User: The target is S-adenosylmethionine decarboxylase proenzyme from Pseudomonadota.

Target sequence: MKNLQSVVPIAPAATPRKATGLHLIGDLYGCLCDSRLMLDAEYLETFCKERVAAAGLTAVGSLFHSFGEGGGVTGVVVLAESHLSIHTWPEAGYVTLDVYVCNYTANNRPKAQKLFDDLQAAFNPKDPHLHRVDRA

Starting antibody Fv: VH: QVQLVQSGAEVKKPGASVKVSCKASGYTFTSGVDHWVRQAPGQGLEWMGRIITLTGKPKYAPRLQDRVTMTRDTSTSTVYMELSSLRSEDTAVYYCARDEFGARSPFEYWGQGTTVTVSS VL: DVVMTQSPLSLPVTLGQPASISCKSSQSLQYEYLPGSLNWFQQRPGQSPRRLIYEVSNRDSGVPDRFSGSGSGTDFTLKISRVEAEDVGVYYCMQYLQSPFTFGQGTRLEIK

Computed backbone of the complex, before any changes:
């Protein structure tokens, strides 16, 4: 596990940061979930945006792409201070999930954790491999 | 309690359009997907399409995509289905149906149906 | 389009006896790691359809336990262990794995 140090801005006034940013990473194996989460780009996009709002985060844009009939979905939701990305492989029951929050103006770590937990729960992985990275 | 209440019966001439409404109550309107299904007299069920109520993005059955338009009004919690260039074979009962995100299956709730009759 | 084929189309049953309805899809509705994308609906005379079973085998709230669903891949079954008078109606299977969502032709259950 490698800690990446951020560069603290040099400014006339003290930086307002109090807590590090948080990047939650999931490799979700053996997903037993609603097939629409794996196969339908518009369904997954809207579900992700709804869970973003439920976590108290603000979505400012999104782009989701379907790889065709029977293929997976890749997508990103741009957040006011971060992002969410996701990729599904329905043929392997596999999902990659990234939730990153920057704490520049607020402590978003609890919100990021809630969003990540909600998305993981919806995919219901048999064997989740989870990683947590602090980003200064 | 979730309820889907549809607009009343319609009689139309060939070539006209019809717009059926489906008003939702008892749940958060933008947290789900609304579908339209029709049933011609003595026949089975045909899926027409769906609309995601948060975004207003529709997806239509290919057989109908040139004639069907689905919209929603979040201020009144209402979805609409408009079918244009009506033909006699469009005579059917039109149902709205709905599911919530995370419910893991579509078509949990159904409206009472709206009879549309197309005759000259 | 995924074609859903039900059999029988007409099912007369004596009260208290079991009933079984078959639904076959033209393509598999089952990924190895996902629940099957197959629902069952009941439509009583003059009424809207009502969902009975979701994801192949899960009963909806308020559905009697005499109803059960089973199957995988392309072959699915709805069973009623003891038919009651209130069970009269038409039963539909539906797939939602691929757009457009498609229904079987329906099975009309009647009391002999």
């Amino acid at each position: 596990m490698k800690n990446l140090q951020s560069v603290v801005p040099i400014a006339p006034a003290a930086t307002p940061r109090k807590a590090t940013g948080l990047h939650l990473i999931g490799d979700l194996y053996g997903c037993l979930c609603d097939s629409r989460l794996m196969l339908d780009a518009e369904y997954l996009e809207t579900f992700c945006k709804e869970r973003v709002a439920a976590a108290g985060l603000t979505a400012v844009g999104s782009l989701f792409h379907s790889f065709g009939e029977g293929g997976g979905v890749t997508g990103v939701v741009v957040l006011a201070e971060s992002h969410l990305s996701i990729h599904t492989w329905p043929e392997a029951g596999y999902v990659t999930l990234d939730v990153y929050v920057c704490n520049y103006t607020a402590n978003n770590r609890p919100k990021a954790q809630k969003l990540f937990d909600d998305l993981q729960a919806a995919f219901n992985p048999k064997d989740p491999h989870l990683h947590r990275v602090d980003r200064a | 309690q979730v309820q889907l209440v549809q607009s009343g019966a319609e009689v139309k001439k060939p070539g006209a359009s019809v717009k059926v409404s489906c008003k939702a109550s008892g749940y958060t309107f933008t947290s789900g997907v609304d579908h339209w299904v029709r049933q011609a007299p003595g026949q089975g069920l045909e899926w027409m399409g769906r609309i995601i109520t948060l975004t207003g993005k529709p997806k239509y059955a290919p057989r109908l995509q040139d004639r069907v338009t689905m919209t929603r009004d979040t201020s009144t919690s209402t979805v609409y289905m408009e079918l244009s260039s009506l033909r006699s074979e469009d005579t059917a009962v039109y149902y709205c149906a709905r599911d919530e995100f995370g419910a893991r299956s579509p078509f949990e709730y159904w409206g009472q149906g709206t009879t549309v009759t197309v005759s000259s | 389009d995924v074609v859903m084929t039900q059999s029988p189309l007409s099912l007369p049953v004596t009260l208290g006896q079991p009933a079984s309805i078959s639904c076959k899809s033209s393509q598999s509705l089952q990924y190895e790691y996902l629940p099957g994308s197959l629902n069952w609906f009941q439509q009583r005379p003059g009424q809207s359809p009502r969902r009975l079973i979701y994801e192949v085998s899960n009963r909806d709230s308020g559905v009697p336990d005499r109803f059960s669903g089973s199957g995988s891949g392309t072959d699915f079954t709805l069973k009623i262990s003891r038919v009651e008078a209130e069970d009269v109606g038409v039963y539909y299977c539906m797939q939602y794995l691929q757009s457009p969502f498609t229904f079987g032709q329906g099975t009309r259950l009647e009391i002999k």

Reply: All structures and binding outcomes discussed here are computed predictions, not measurements.

User: With each chain numbered sequentially, H: and L: marking the heavy and light chains, and target residues unprefixed, what does H:P106E do?

Reply: It is predicted to be severely damaging. H:Pro106 in CDR-H3 rests against Arg36. Glutamate could in principle pair with arginine, but this variant cannot be placed reliably on the target, so contacts cannot explain the result. Proline may help shape the loop. The starting design remains the running best.

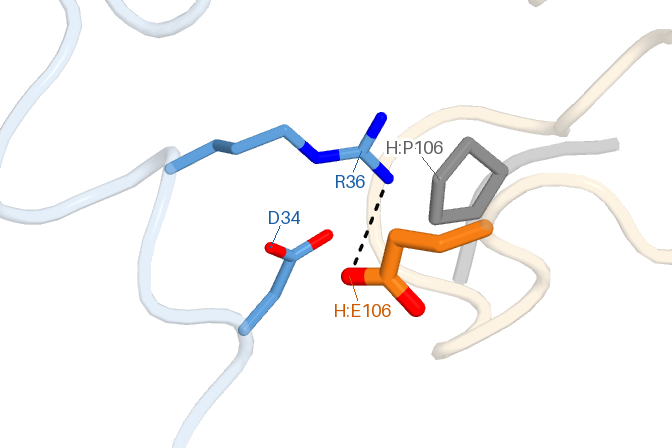
H:P106E near Asp34 and Arg36, with the old side chain gray, the new one orange and target residues blue. The close-ups each come from a single predicted structure, whose polar contacts are dashed; a bond that most other predictions lack is treated as absent in the text.

User: What about H:D99E?

Reply: This mutation is predicted to be advantageous and joins the running best. H:Asp99 in CDR-H3 forms a salt bridge with Arg36. H:Glu99 keeps it and adds a hydrogen bond to Tyr43, probably through its longer reach. Elsewhere, H:Lys59 gains a salt bridge with Glu42, while some packing against Glu42, Tyr43 and Thr46 is lost.

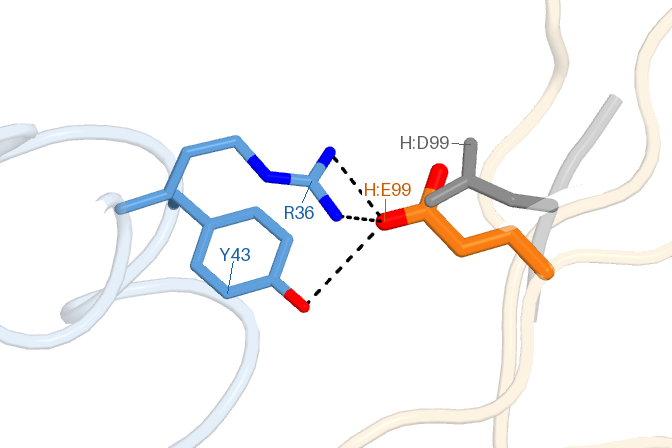
H:D99E with the target's Arg36 and Tyr43.

User: How does H:L54F fare?

Reply: It is predicted to be advantageous and is carried forward. H:Leu54 in CDR-H2 touches Glu50 and Ala53, and phenylalanine also reaches Lys49. A broad ring plausibly covers this helix surface better. H:Ser31 gains hydrogen bonds to Glu50 and Arg51, and H:Arg104 gains one to the Leu32 backbone, although two salt bridges with Glu42 disappear.

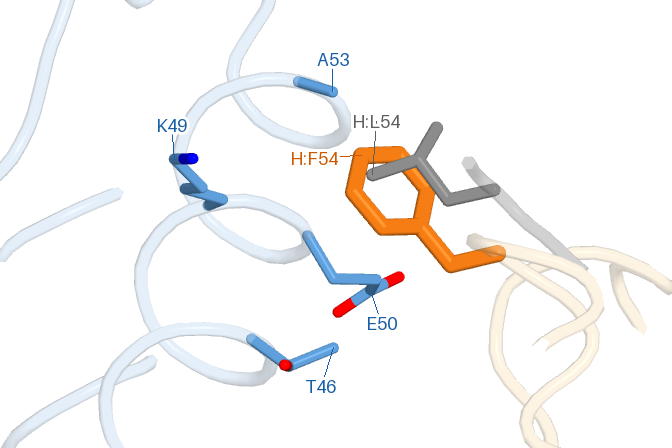
H:L54F beside the target's Thr46, Lys49, Glu50 and Ala53.

User: And H:T55D/H:P58T/H:F101L?

Reply: Together they are predicted to be advantageous, and all three enter the running best. In CDR-H2, H:Thr55 only grazes Thr46, whereas H:Asp55 sits against it and forms a hydrogen bond. Neither residue at H:58 makes lasting contact. In CDR-H3, H:Leu101 covers Tyr43, Thr46, Phe47 and Glu50, as phenylalanine does. The H:Gly102 backbone gains a hydrogen bond to Tyr43, and H:Lys59 pairs with Asp40, while H:Lys57 loses its salt bridge with Glu42. No single mutation can take the credit.

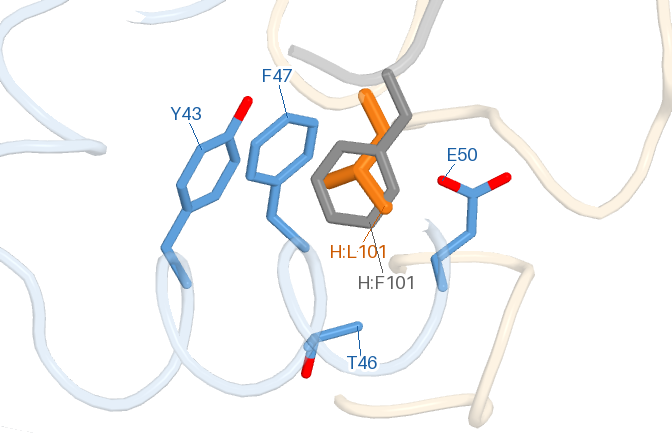
H:F101L among the target's Tyr43, Thr46, Phe47 and Glu50.

User: What happens with L:Y96L?

Reply: The swap is predicted to be tolerated, leaving the running best unchanged. L:Tyr96 in CDR-L3 brushes Asp34 and Ser35, while leucine leans on Arg36. H:Glu99 also ends up near the like-charged Asp34, which may offset the added packing.

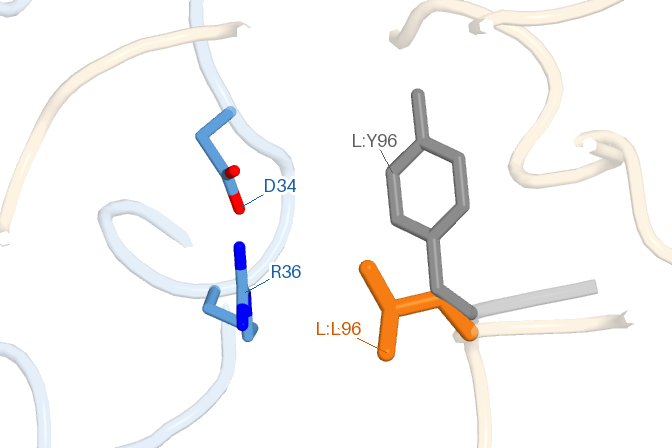
L:Y96L near the target's Asp34 and Arg36.

User: What does H:D55R/L:Y96R/L:L97I do?

Reply: This variant is predicted to be damaging and is set aside. H:Arg55 gives up the aspartate's hydrogen bond and packing with Thr46. L:Arg96 forms a salt bridge with Asp34 but also approaches the positive Arg36, so repulsion may cancel the benefit. L:Leu97 skims Ser35 and Leu39, and isoleucine skims only Ser35. The three effects cannot be separated.

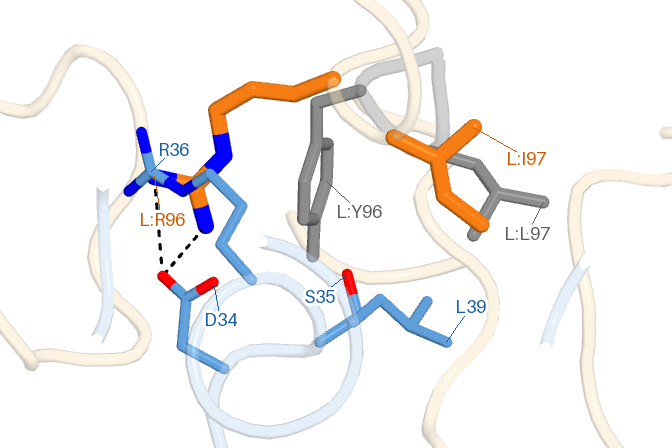
L:Y96R/L:L97I with the target's Asp34, Ser35, Arg36 and Leu39.

User: How about H:G102L/L:Y33V/L:P35V?

Reply: The combination is predicted to be strongly damaging, so the running best stands. H:Leu102 reaches Phe47 and Arg51 but lacks glycine's backbone hydrogen bond to Tyr43, which passes to H:Leu101. In CDR-L1, L:Tyr33 spans Glu91, Ala92 and Gly93, whereas valine meets only Gly93. L:Val35 loses proline's contact with Leu32. Thinner light-chain packing or a less flexible CDR-H3 could be responsible.

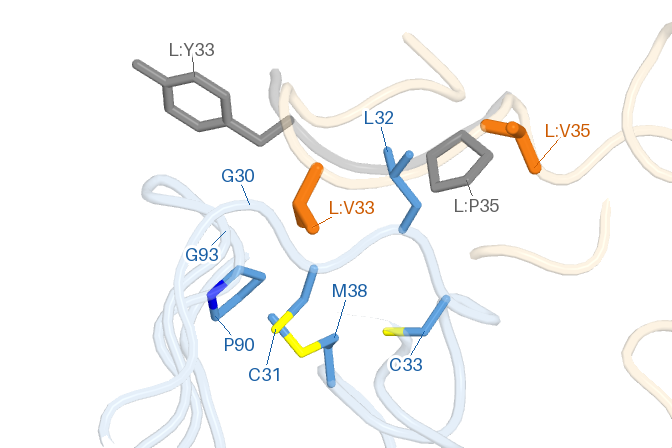
L:Y33V/L:P35V with target residues including Leu32, Cys33, Pro90 and Gly93.

User: What comes of H:E99I?

Reply: It is predicted to be highly damaging, and glutamate stays. Isoleucine loses the salt bridge with Arg36 and finds no stable partner. Both aspartate and glutamate make that bridge, which suggests that negative charge matters here.

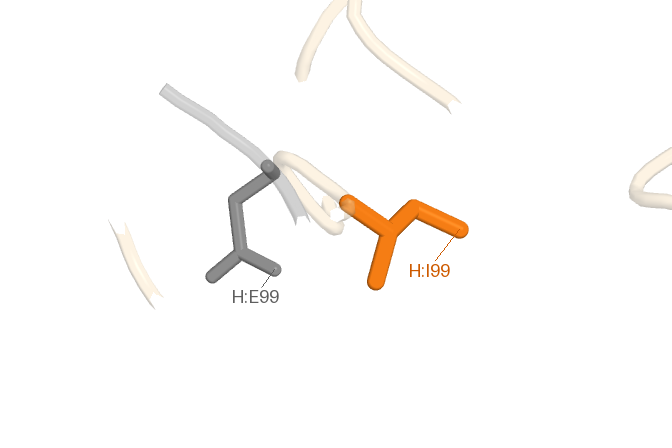
H:E99I, with the previous binder overlaid on the new pose.

User: And H:F54R?

Reply: Arginine is predicted to be severely damaging and is not kept. H:Phe54 lies across Thr46, Lys49, Glu50 and Ala53. Arginine retains only Thr46 and Glu50, forming no salt bridge with the latter, and H:Ser31 loses its hydrogen bond to Glu50. A flexible, positive side chain near Lys49 seems a poor substitute for the ring.

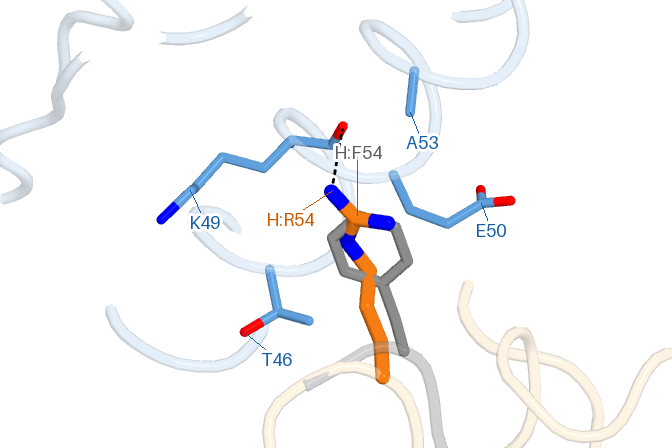
H:F54R against the target's Thr46, Lys49, Glu50 and Ala53.

User: What is the effect of L:Y33H?

Reply: Histidine is predicted to be tolerated, with no clear gain, so the running best keeps tyrosine. Packing narrows from Glu91, Ala92 and Gly93 to Ala92 alone, but L:His33 hydrogen-bonds to the Glu91 backbone. That bond may compensate for the smaller ring.

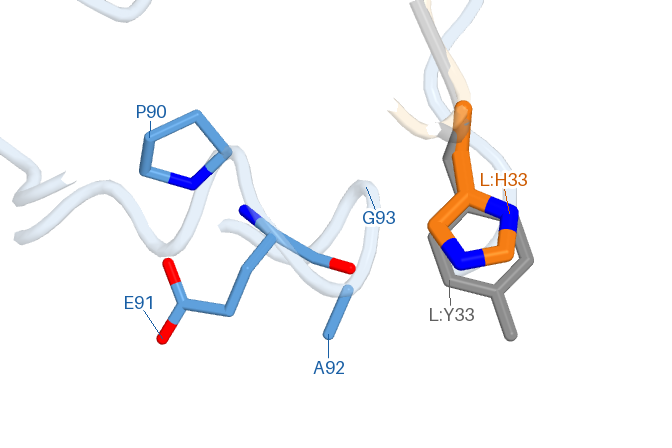
L:Y33H beside the target's Pro90, Glu91, Ala92 and Gly93.

User: How does H:L101V/L:E32D/L:P35Y compare?

Reply: This set is predicted to be strongly damaging and is dropped. H:Val101 holds Tyr43 and Phe47 but loses leucine's contacts with Thr46 and Glu50. L:Asp32 trades a faint contact with Glu91 for one with Leu32. Where L:Pro35 simply touches Leu32, tyrosine contacts Leu32 and Cys33 and hydrogen-bonds to both backbones. Meanwhile, L:Glu55 comes near the negative Asp34. That repulsion or valine's short reach may outweigh the new bonds, though neither is isolated.

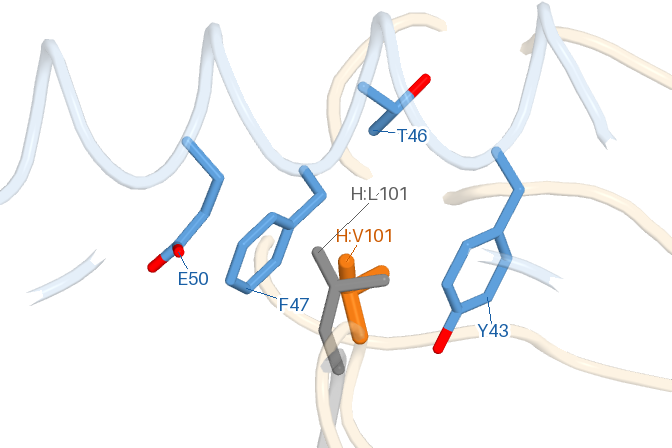
H:L101V with the target's Tyr43, Thr46, Phe47 and Glu50.

User: What about H:F54W?

Reply: It is predicted to be tolerated, about level with the running best, which retains phenylalanine. Tryptophan keeps Thr46, Glu50 and Ala53 but misses Lys49. An aromatic face on the helix appears to matter more than that particular contact.

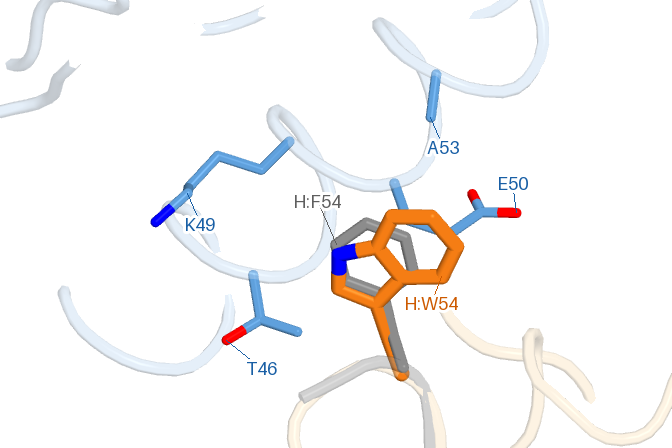
H:F54W near the target's Thr46, Lys49, Glu50 and Ala53.

User: And H:F54L?

Reply: Returning to leucine is predicted to be damaging, so phenylalanine stays. H:Leu54 touches Thr46 and Glu50 but loses Lys49 and Ala53, and the bond between H:Ser31 and Glu50 disappears. This agrees with the earlier comparison of these residues and suggests that hydrophobicity alone cannot replace a ring.

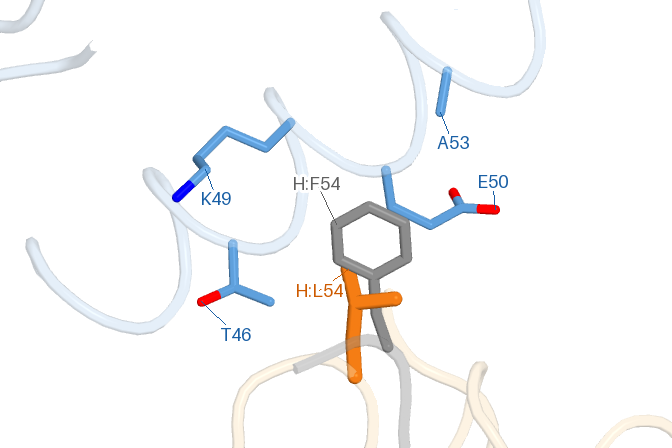
H:F54L alongside the target's Thr46, Lys49, Glu50 and Ala53.

User: What does H:S31Y/H:V33W/L:Y31H do?

Reply: The variant is predicted to be heavily damaging and is not carried forward. In CDR-H1, H:Tyr31 replaces serine's hydrogen bond to Glu50 with packing against Glu50 and Ala54. H:Val33 hardly reaches Arg36 and Tyr43, whereas tryptophan presses on Tyr43 and Thr46. H:Asp55 loses its hold on Thr46, perhaps through crowding, and H:Lys59 switches from Asp40 to Glu42. In CDR-L1, L:His31 touches Leu39 and Gly70 but lacks tyrosine's Pro90 contact and hydrogen bond to the Gly70 backbone. Any of the three mutations could contribute.

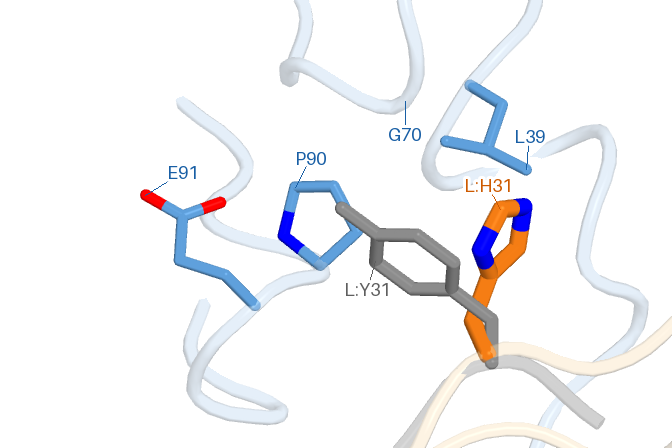
L:Y31H with the target's Leu39, Gly70, Pro90 and Glu91.

User: How does L:Y31F fare?

Reply: Phenylalanine is predicted to be tolerated, without displacing the running best. It loses the hydrogen bond to the Gly70 backbone but still rests on Gly70 and Pro90, so tyrosine's hydroxyl looks dispensable.

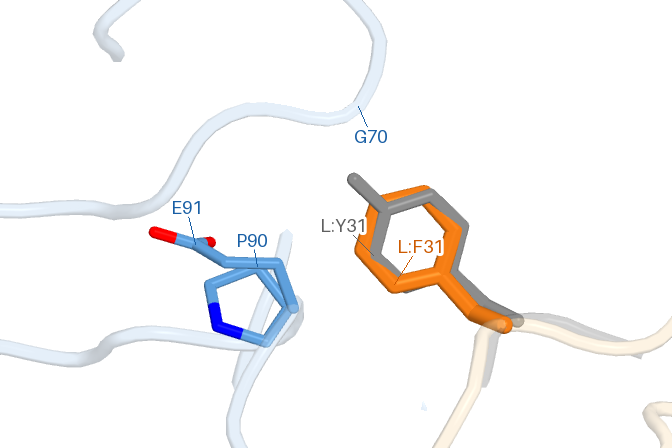
L:Y31F beside the target's Gly70, Pro90 and Glu91.

User: Which design is best overall?

Reply: The variant carrying H:L54F/H:T55D/H:P58T/H:D99E/H:F101L. It is predicted to be far better than the start, with a confidently modelled interface.

Its sequence: VH: QVQLVQSGAEVKKPGASVKVSCKASGYTFTSGVDHWVRQAPGQGLEWMGRIITFDGKTKYAPRLQDRVTMTRDTSTSTVYMELSSLRSEDTAVYYCAREELGARSPFEYWGQGTTVTVSS VL: DVVMTQSPLSLPVTLGQPASISCKSSQSLQYEYLPGSLNWFQQRPGQSPRRLIYEVSNRDSGVPDRFSGSGSGTDFTLKISRVEAEDVGVYYCMQYLQSPFTFGQGTRLEIK

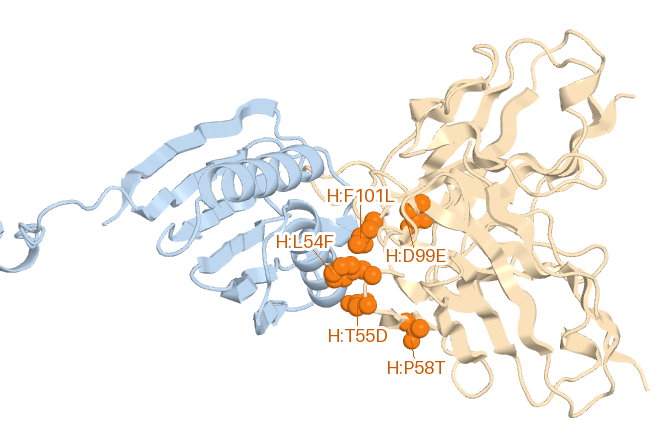
The whole final complex, with the target pale blue, the binder pale orange and side chains that differ from the start as orange spheres.

User: What does this target want from a binder?

Reply: The predictions favor an acid at H:99 facing Arg36, preferably glutamate, and an aromatic ring at H:54, phenylalanine or tryptophan, on the helix around Glu50. They also favor keeping H:Pro106.

Support for H:Asp55 at Thr46, H:Leu101 across Tyr43 and Phe47, H:Gly102 and small residues at H:31 and H:33 is less direct, because it comes from combined mutations. H:Lys57 and H:Lys59 supply positive partners for Glu45 and Asp40.

On the light chain, the modelled interface uses rings against the target's surface around Gly70 and Pro90 to Gly93: tyrosine or phenylalanine at L:31, and tyrosine or histidine at L:33. L:Leu34, L:Pro35 and L:Ser37 cover the patch formed by Leu32, Ser35 and Met38.

The predictions argue against isoleucine at H:99, arginine or leucine at H:54 and glutamate at H:106. More tentatively, they discourage shrinking H:101 or L:33 to valine, or adding charge where Asp34 and Arg36 lie close together, since a group that attracts one can repel the other.